Fitting a minibinder to a phage head-tail adapter protein

An arginine on one strand of this Bacillaceae phage head-tail adapter protein offers a binder two kinds of chemistry: a long stem to pack against and a charged tip to pair with. The starting design, an 89-residue minibinder, uses both.

The target sequence: MWKNEYKPPRLKSSDLRIPVTFYEYEEKQGPLPGQKEKKILFECLAKIDGIWLKDMERAKQNGTLSEVTVIIRDPIGSYVPTNKHYIEINDDLYPDHYNIKHVQPDVQDRSFINIIGKLAS

The starting binder: SSPEDIARFILDNGKQANLSMRILQDINRRSAETIVKVFEGFVKLAKERGLRRLENFFSLVLRMAKRGEPLEHALEGVVALIYDLALNQ

Backbone model:
Amino acid sequence: MWKNEYKPPRLKSSDLRIPVTFYEYEEKQGPLPGQKEKKILFECLAKIDGIWLKDMERAKQNGTLSEVTVIIRDPIGSYVPTNKHYIEINDDLYPDHYNIKHVQPDVQDRSFINIIGKLAS
Amino acid sequence: SSPEDIARFILDNGKQANLSMRILQDINRRSAETIVKVFEGFVKLAKERGLRRLENFFSLVLRMAKRGEPLEHALEGVVALIYDLALNQ
Repeated sequence: MWKNEYKPPRLKSSDLRIPVTFYEYEEKQGPLPGQKEKKILFECLAKIDGIWLKDMERAKQNGTLSEVTVIIRDPIGSYVPTNKHYIEINDDLYPDHYNIKHVQPDVQDRSFINIIGKLAS
Repeated sequence: SSPEDIARFILDNGKQANLSMRILQDINRRSAETIVKVFEGFVKLAKERGLRRLENFFSLVLRMAKRGEPLEHALEGVVALIYDLALNQ
């Protein structure tokens, strides 16, 4: 009776309600070698989705690594997500940082992109 | 009616999603300065009411507004989140 019996609704901009920040690390100039500074690249509203969503808190307590799907409206020229970038999700359910694994356009609506993030410890 | 009064009205009447959307869209079209002040009001009210998720959400939209980013799609999220809050009391 759950999702298998219903056609999922089309993604809408009103579904994007979780603030996220995209960033990278840069070499920091200074006396200590190897220091890095967080550089914010982009921030927007997102929907967090994926197989691991309901169990993320429990998986974290058990030390299990997880992936998330971060769905955003295509930034189009304002920002280009790459595998070197990281995601911070401003929601208590996702206190960790994620590294972008890959990016793909949404199959049903090209105004959205799906960003697969892997846990970055 | 001040921008803060507009923010208060929308937050207090969250079930009126269509009205809220029209008000915010109209302000956003007319004045980049006014929409910033409305979102400053949203942030202030969320802080006063201890609504941390709304504060974080409104703060992001406020930063987008201050940078001159298009808000039309963010406003859809604002109205939907306020509506959901109103339904859950």

All structures here come from models, and every effect on binding is predicted from them rather than measured.

That arginine is the target's Arg17. The binder's Phe57 and Leu81 lie against it, and its Asp84 forms a salt bridge with it. The binder meets the site with its fourth and fifth helices. Each variant is compared with the reference, the best design so far, which at first is the starting sequence.

Problem: What does L60I, on the binder's fourth helix, do to the complex?

Solution: It brings a large predicted loss. Leu60 nestles against the target's Pro19, Glu43, Cys44 and Leu45, whereas the variant cannot be placed reliably. Isoleucine is the same size but branches next to the backbone, so this patch probably cares about shape as well as hydrophobicity.

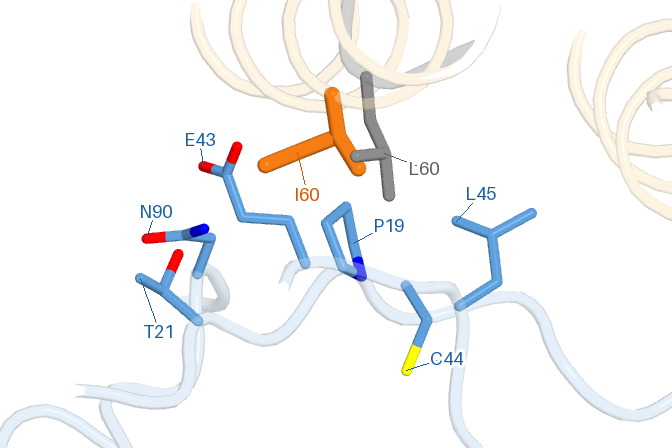
L60I near the target's Pro19, Glu43, Cys44 and Leu45, with the old side chain gray, the new one orange and target residues blue. These views use one predicted model apiece and draw its polar contacts as dashes; the description keeps to bonds found in a majority of the models.

Problem: How does R53Y, earlier on the same helix, fare?

Solution: It is predicted to destabilize the complex. Arg53 only grazes the target's Asp91, while tyrosine makes a hydrogen bond to the backbone of the target's Arg17. That new bond may not make up for removing a positive charge beside an acidic loop.

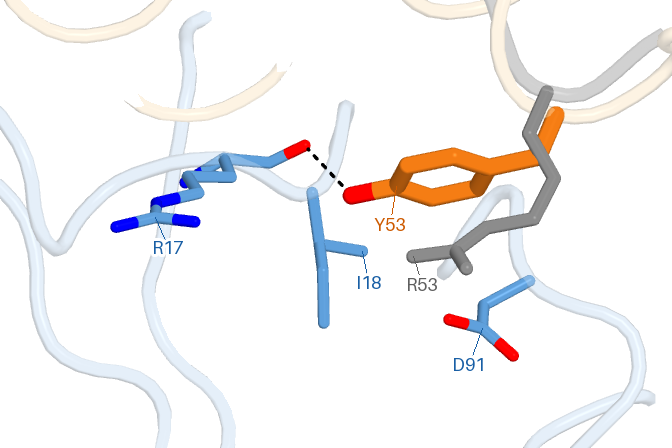
R53Y with the target's Arg17, Ile18 and Asp91.

Problem: Further along that helix, what follows from R67N?

Solution: A large loss is predicted. Arg67 rests against the target's Glu43 and forms a salt bridge with it. Asparagine is short and neutral, so it presumably cannot do the same, and no dependable binding geometry emerges.

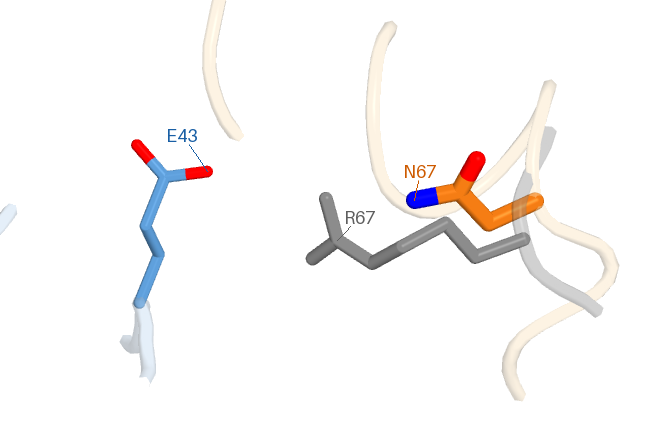
R67N beside the target's Glu43.

Problem: And if the mutation there is R67M?

Solution: This too is predicted to destabilize the complex severely, leaving the binder's placement uncertain. Methionine keeps much of arginine's length and flexibility but has no charge, which suggests that reach alone is not enough opposite the target's Glu43.

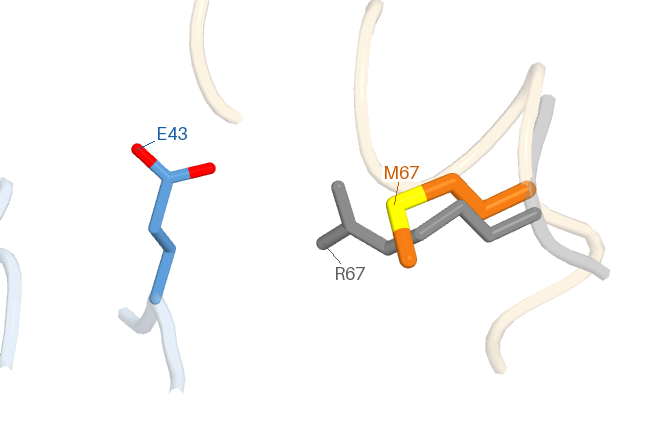
R67M beside the target's Glu43.

Problem: On the binder's fifth helix, what is the effect of G77V?

Solution: The predicted loss is large. Gly77 just brushes the target's Ser14, and with valine there is no trustworthy model of the complex. A branched side chain may be too bulky where the helix passes so close, and valine is also a modest helix former.

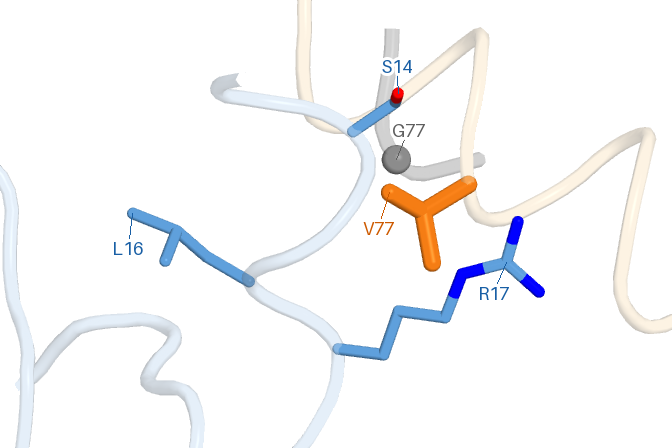
G77V with the target's Ser14, Leu16 and Arg17.

Problem: Back on the fourth helix, how does F57W compare?

Solution: It is predicted to destabilize the complex greatly. Phe57 lies against the target's Arg17 and Leu45, but the tryptophan variant finds no convincing arrangement. The larger double ring plausibly overfills the space that phenylalanine occupies.

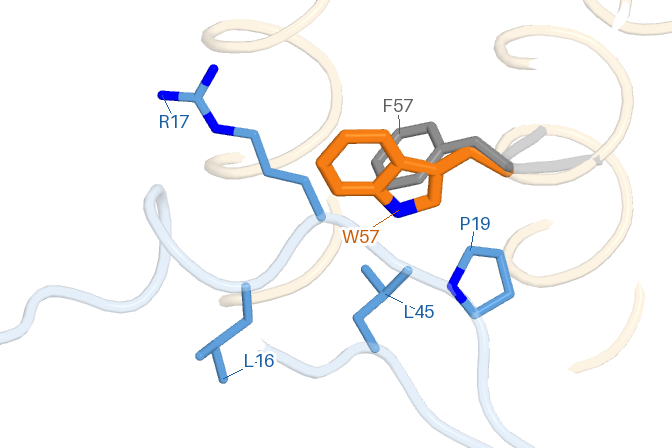
F57W laid onto the reference's pose, with the target's Leu16, Arg17, Pro19 and Leu45.

Problem: What happens one position earlier, with N56R?

Solution: The result is a predicted gain. Asn56 makes only glancing contact with the target's Pro19 and Asn90. Arginine packs against Asn90, hydrogen bonds to it and forms a salt bridge with the target's Asp92. Its length and charge appear well matched to this acidic loop, and the variant becomes the reference.

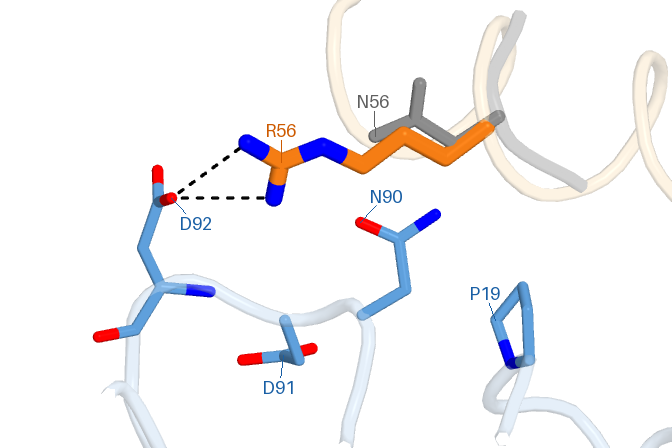
N56R with the target's Pro19, Asn90, Asp91 and Asp92.

Problem: What does A74P, on the fifth helix, do to this reference?

Solution: It is predicted to stabilize the complex. The contacts do not explain why: alanine and proline both merely skim the target's Leu45, and the binder's Leu81 loses its packing against the target's Arg17. Proline restricts the backbone and might adjust how the helix sits, but that is conjecture. The reference now carries N56R and A74P.

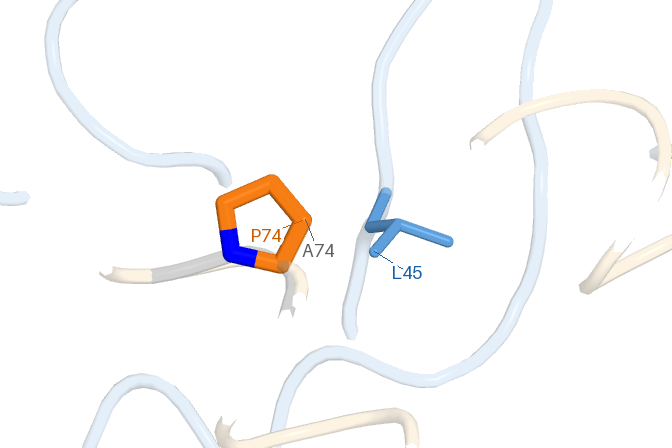
A74P next to the target's Leu45.

Problem: How does the complex respond to R63H on the fourth helix?

Solution: With a large predicted loss. Arg63, like Arg67, forms a salt bridge with the target's Glu43. Histidine is shorter and mostly uncharged at neutral pH, so it likely gives up that pairing, and the variant has no reliable docked position.

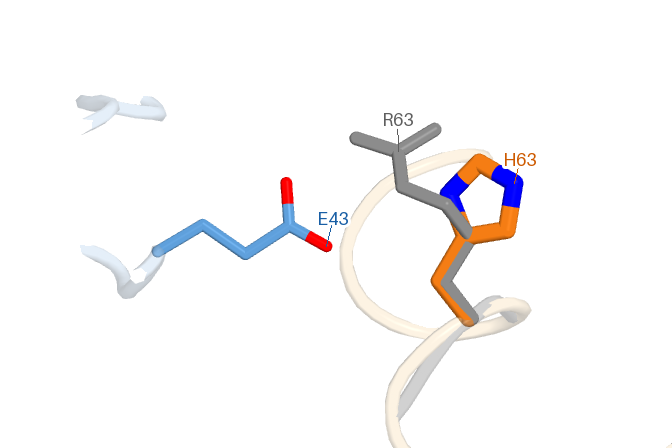
R63H laid onto the reference's pose, beside the target's Glu43.

Problem: What does R53Y do now that the reference has changed?

Solution: It again gives a predicted loss. In this background Arg53 has a full salt bridge with the target's Asp91, which tyrosine trades for the same hydrogen bond to the backbone of the target's Arg17. Seeing a loss in both backgrounds strengthens the case for a positive charge here.

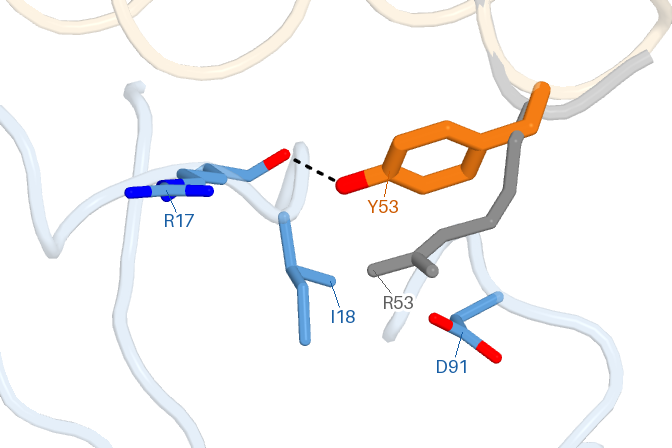
R53Y in the updated reference, with the target's Arg17, Ile18 and Asp91.

Problem: What about R53E at the same position?

Solution: It is predicted to destabilize the complex sharply. The salt bridge disappears, and glutamate places a negative charge close to the target's Asp91. Repulsion would account for the ordering at this position: positive does best, neutral tyrosine worse and negative worst.

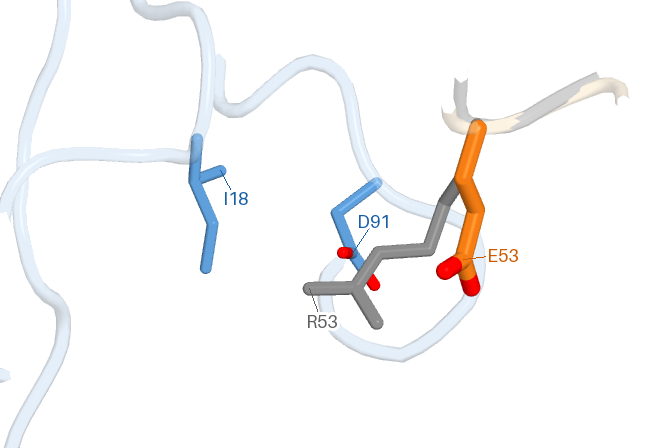
R53E with the target's Ile18 and Asp91.

Problem: On the fifth helix, what comes of H73E?

Solution: A large predicted loss. The binder's His73 packs against and hydrogen bonds to the target's Ser13 and Arg73. Glutamate keeps the packing and forms a salt bridge with that arginine, while the binder's Leu81 regains the target's Arg17, but histidine's hydrogen bonds are gone. Those bonds or the ring's shape may matter more than charge pairing, though the contacts hardly explain a drop this big.

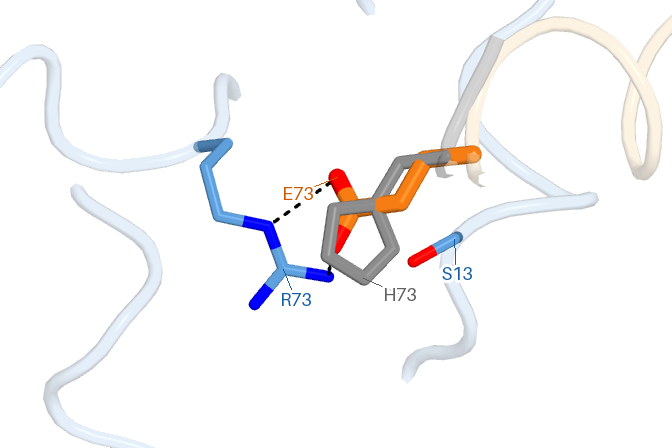
The binder's H73E with the target's Ser13 and Arg73.

Problem: Returning to the fourth helix, how does R67Y perform?

Solution: The complex is predicted to be much less stable, and its geometry is uncertain. Tyrosine can donate a hydrogen bond but cannot replace the salt bridge with the target's Glu43. Asparagine, methionine and tyrosine differ widely, so their shared lack of charge is the simplest explanation.

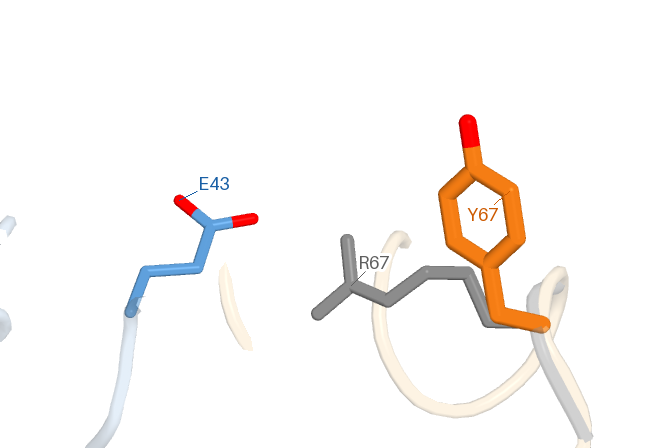
R67Y laid onto the reference's pose, beside the target's Glu43.

Problem: What is the effect of G77A on the fifth helix?

Solution: It yields a predicted gain. Where glycine brushes only the target's Ser14, alanine lightly meets Ser13, Ser14, Leu16 and Leu45. Elsewhere, the binder's Arg53 now packs against the target's Leu93, and its Leu81 returns to the target's Arg17. A methyl group seems to fit a gap too tight for valine, and alanine also favors a helix more than glycine does. G77A joins the reference.

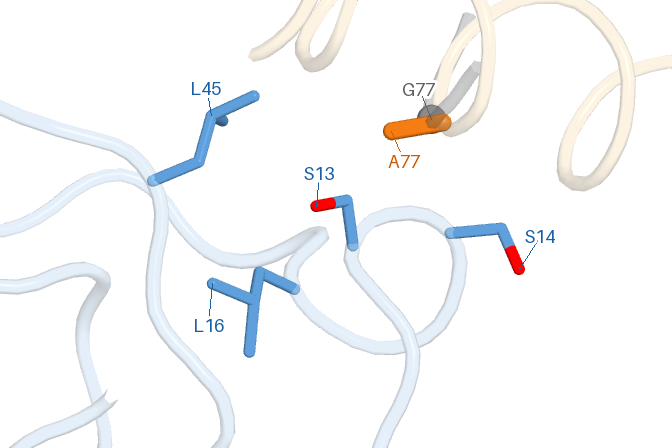
G77A with the target's Ser13, Ser14, Leu16 and Leu45.

Problem: How does R63Y, on the fourth helix, compare with this reference?

Solution: It is predicted to destabilize the complex heavily, and no credible placement is found. As with histidine, a ring replaces the flexible, charged side chain that pairs with the target's Glu43. Apparently the neighboring Arg67 cannot compensate.

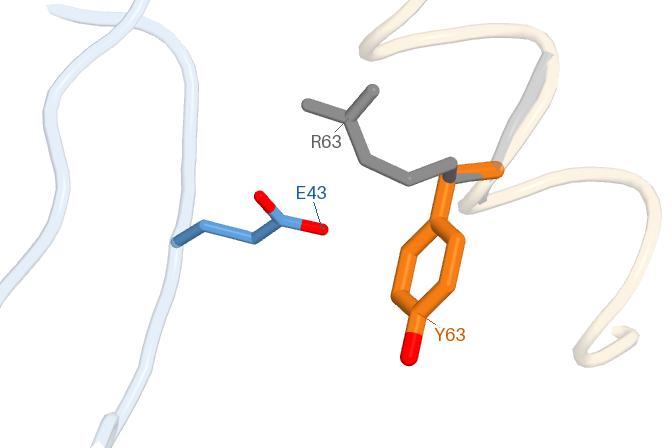
R63Y laid onto the reference's pose, beside the target's Glu43.

Problem: What does R56H do on the same helix?

Solution: It causes a predicted loss. Arginine's hydrogen bond and packing with the target's Asn90 vanish, as does its salt bridge with Asp92. Histidine only grazes Pro19 and Asn90, much as the original asparagine does, which points again to reach and charge. The binder's His73 also loses its hydrogen bond to the target's Arg73. Arg56 stays.

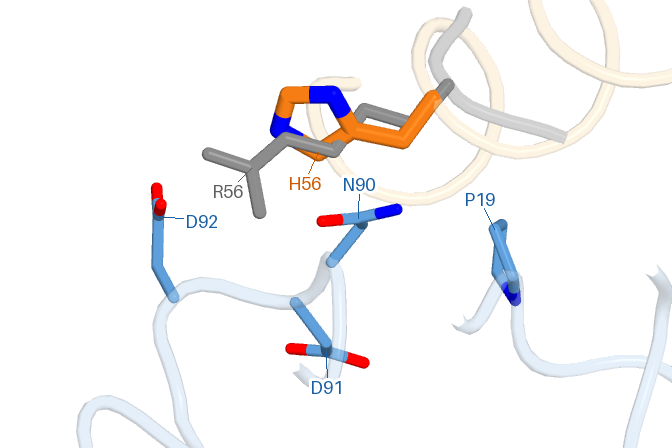
R56H with the target's Pro19, Asn90, Asp91 and Asp92.

The best design overall carries N56R, A74P and G77A. It shows a large predicted gain over the start, and its interface is modelled with confidence.

The final binder: SSPEDIARFILDNGKQANLSMRILQDINRRSAETIVKVFEGFVKLAKERGLRRLERFFSLVLRMAKRGEPLEHPLEAVVALIYDLALNQ

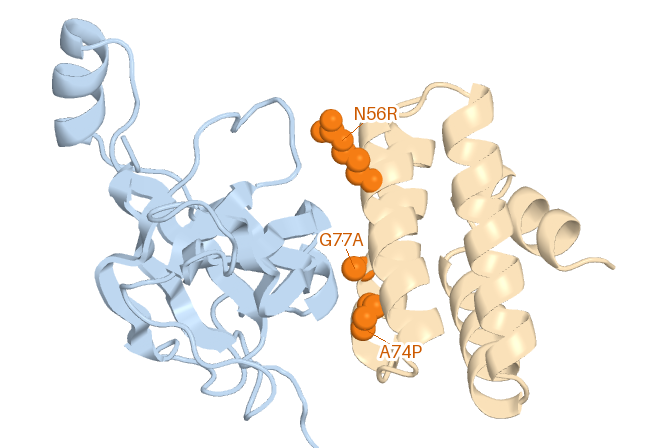
The final complex, with the target pale blue, the binder pale orange and side chains that differ from the start as orange spheres.

The predictions favor long, positively charged side chains facing the target's acidic residues. Binder arginines at 63 and 67 pair with Glu43, Arg53 pairs with Asp91, and Arg56 engages Asn90 and Asp92. The binder's Arg52 also bridges to Asp92, though no variant tests it. Neutral replacements for the tested arginines are disfavored, and a negative charge at 53 especially so.

In the hydrophobic center, the models favor a close fit: leucine over isoleucine at binder position 60, against the target's Pro19 and Leu45, and phenylalanine over tryptophan at 57, against Arg17 and Leu45. The binder's untested Leu81 and Asp84 complete the hold on Arg17. On the fifth helix, the predictions prefer histidine to glutamate at 73, facing the target's Ser13 and Arg73, and proline at 74 for reasons that remain unclear. At 77 they favor alanine, small enough to fit, over both glycine and the bulkier, branched valine.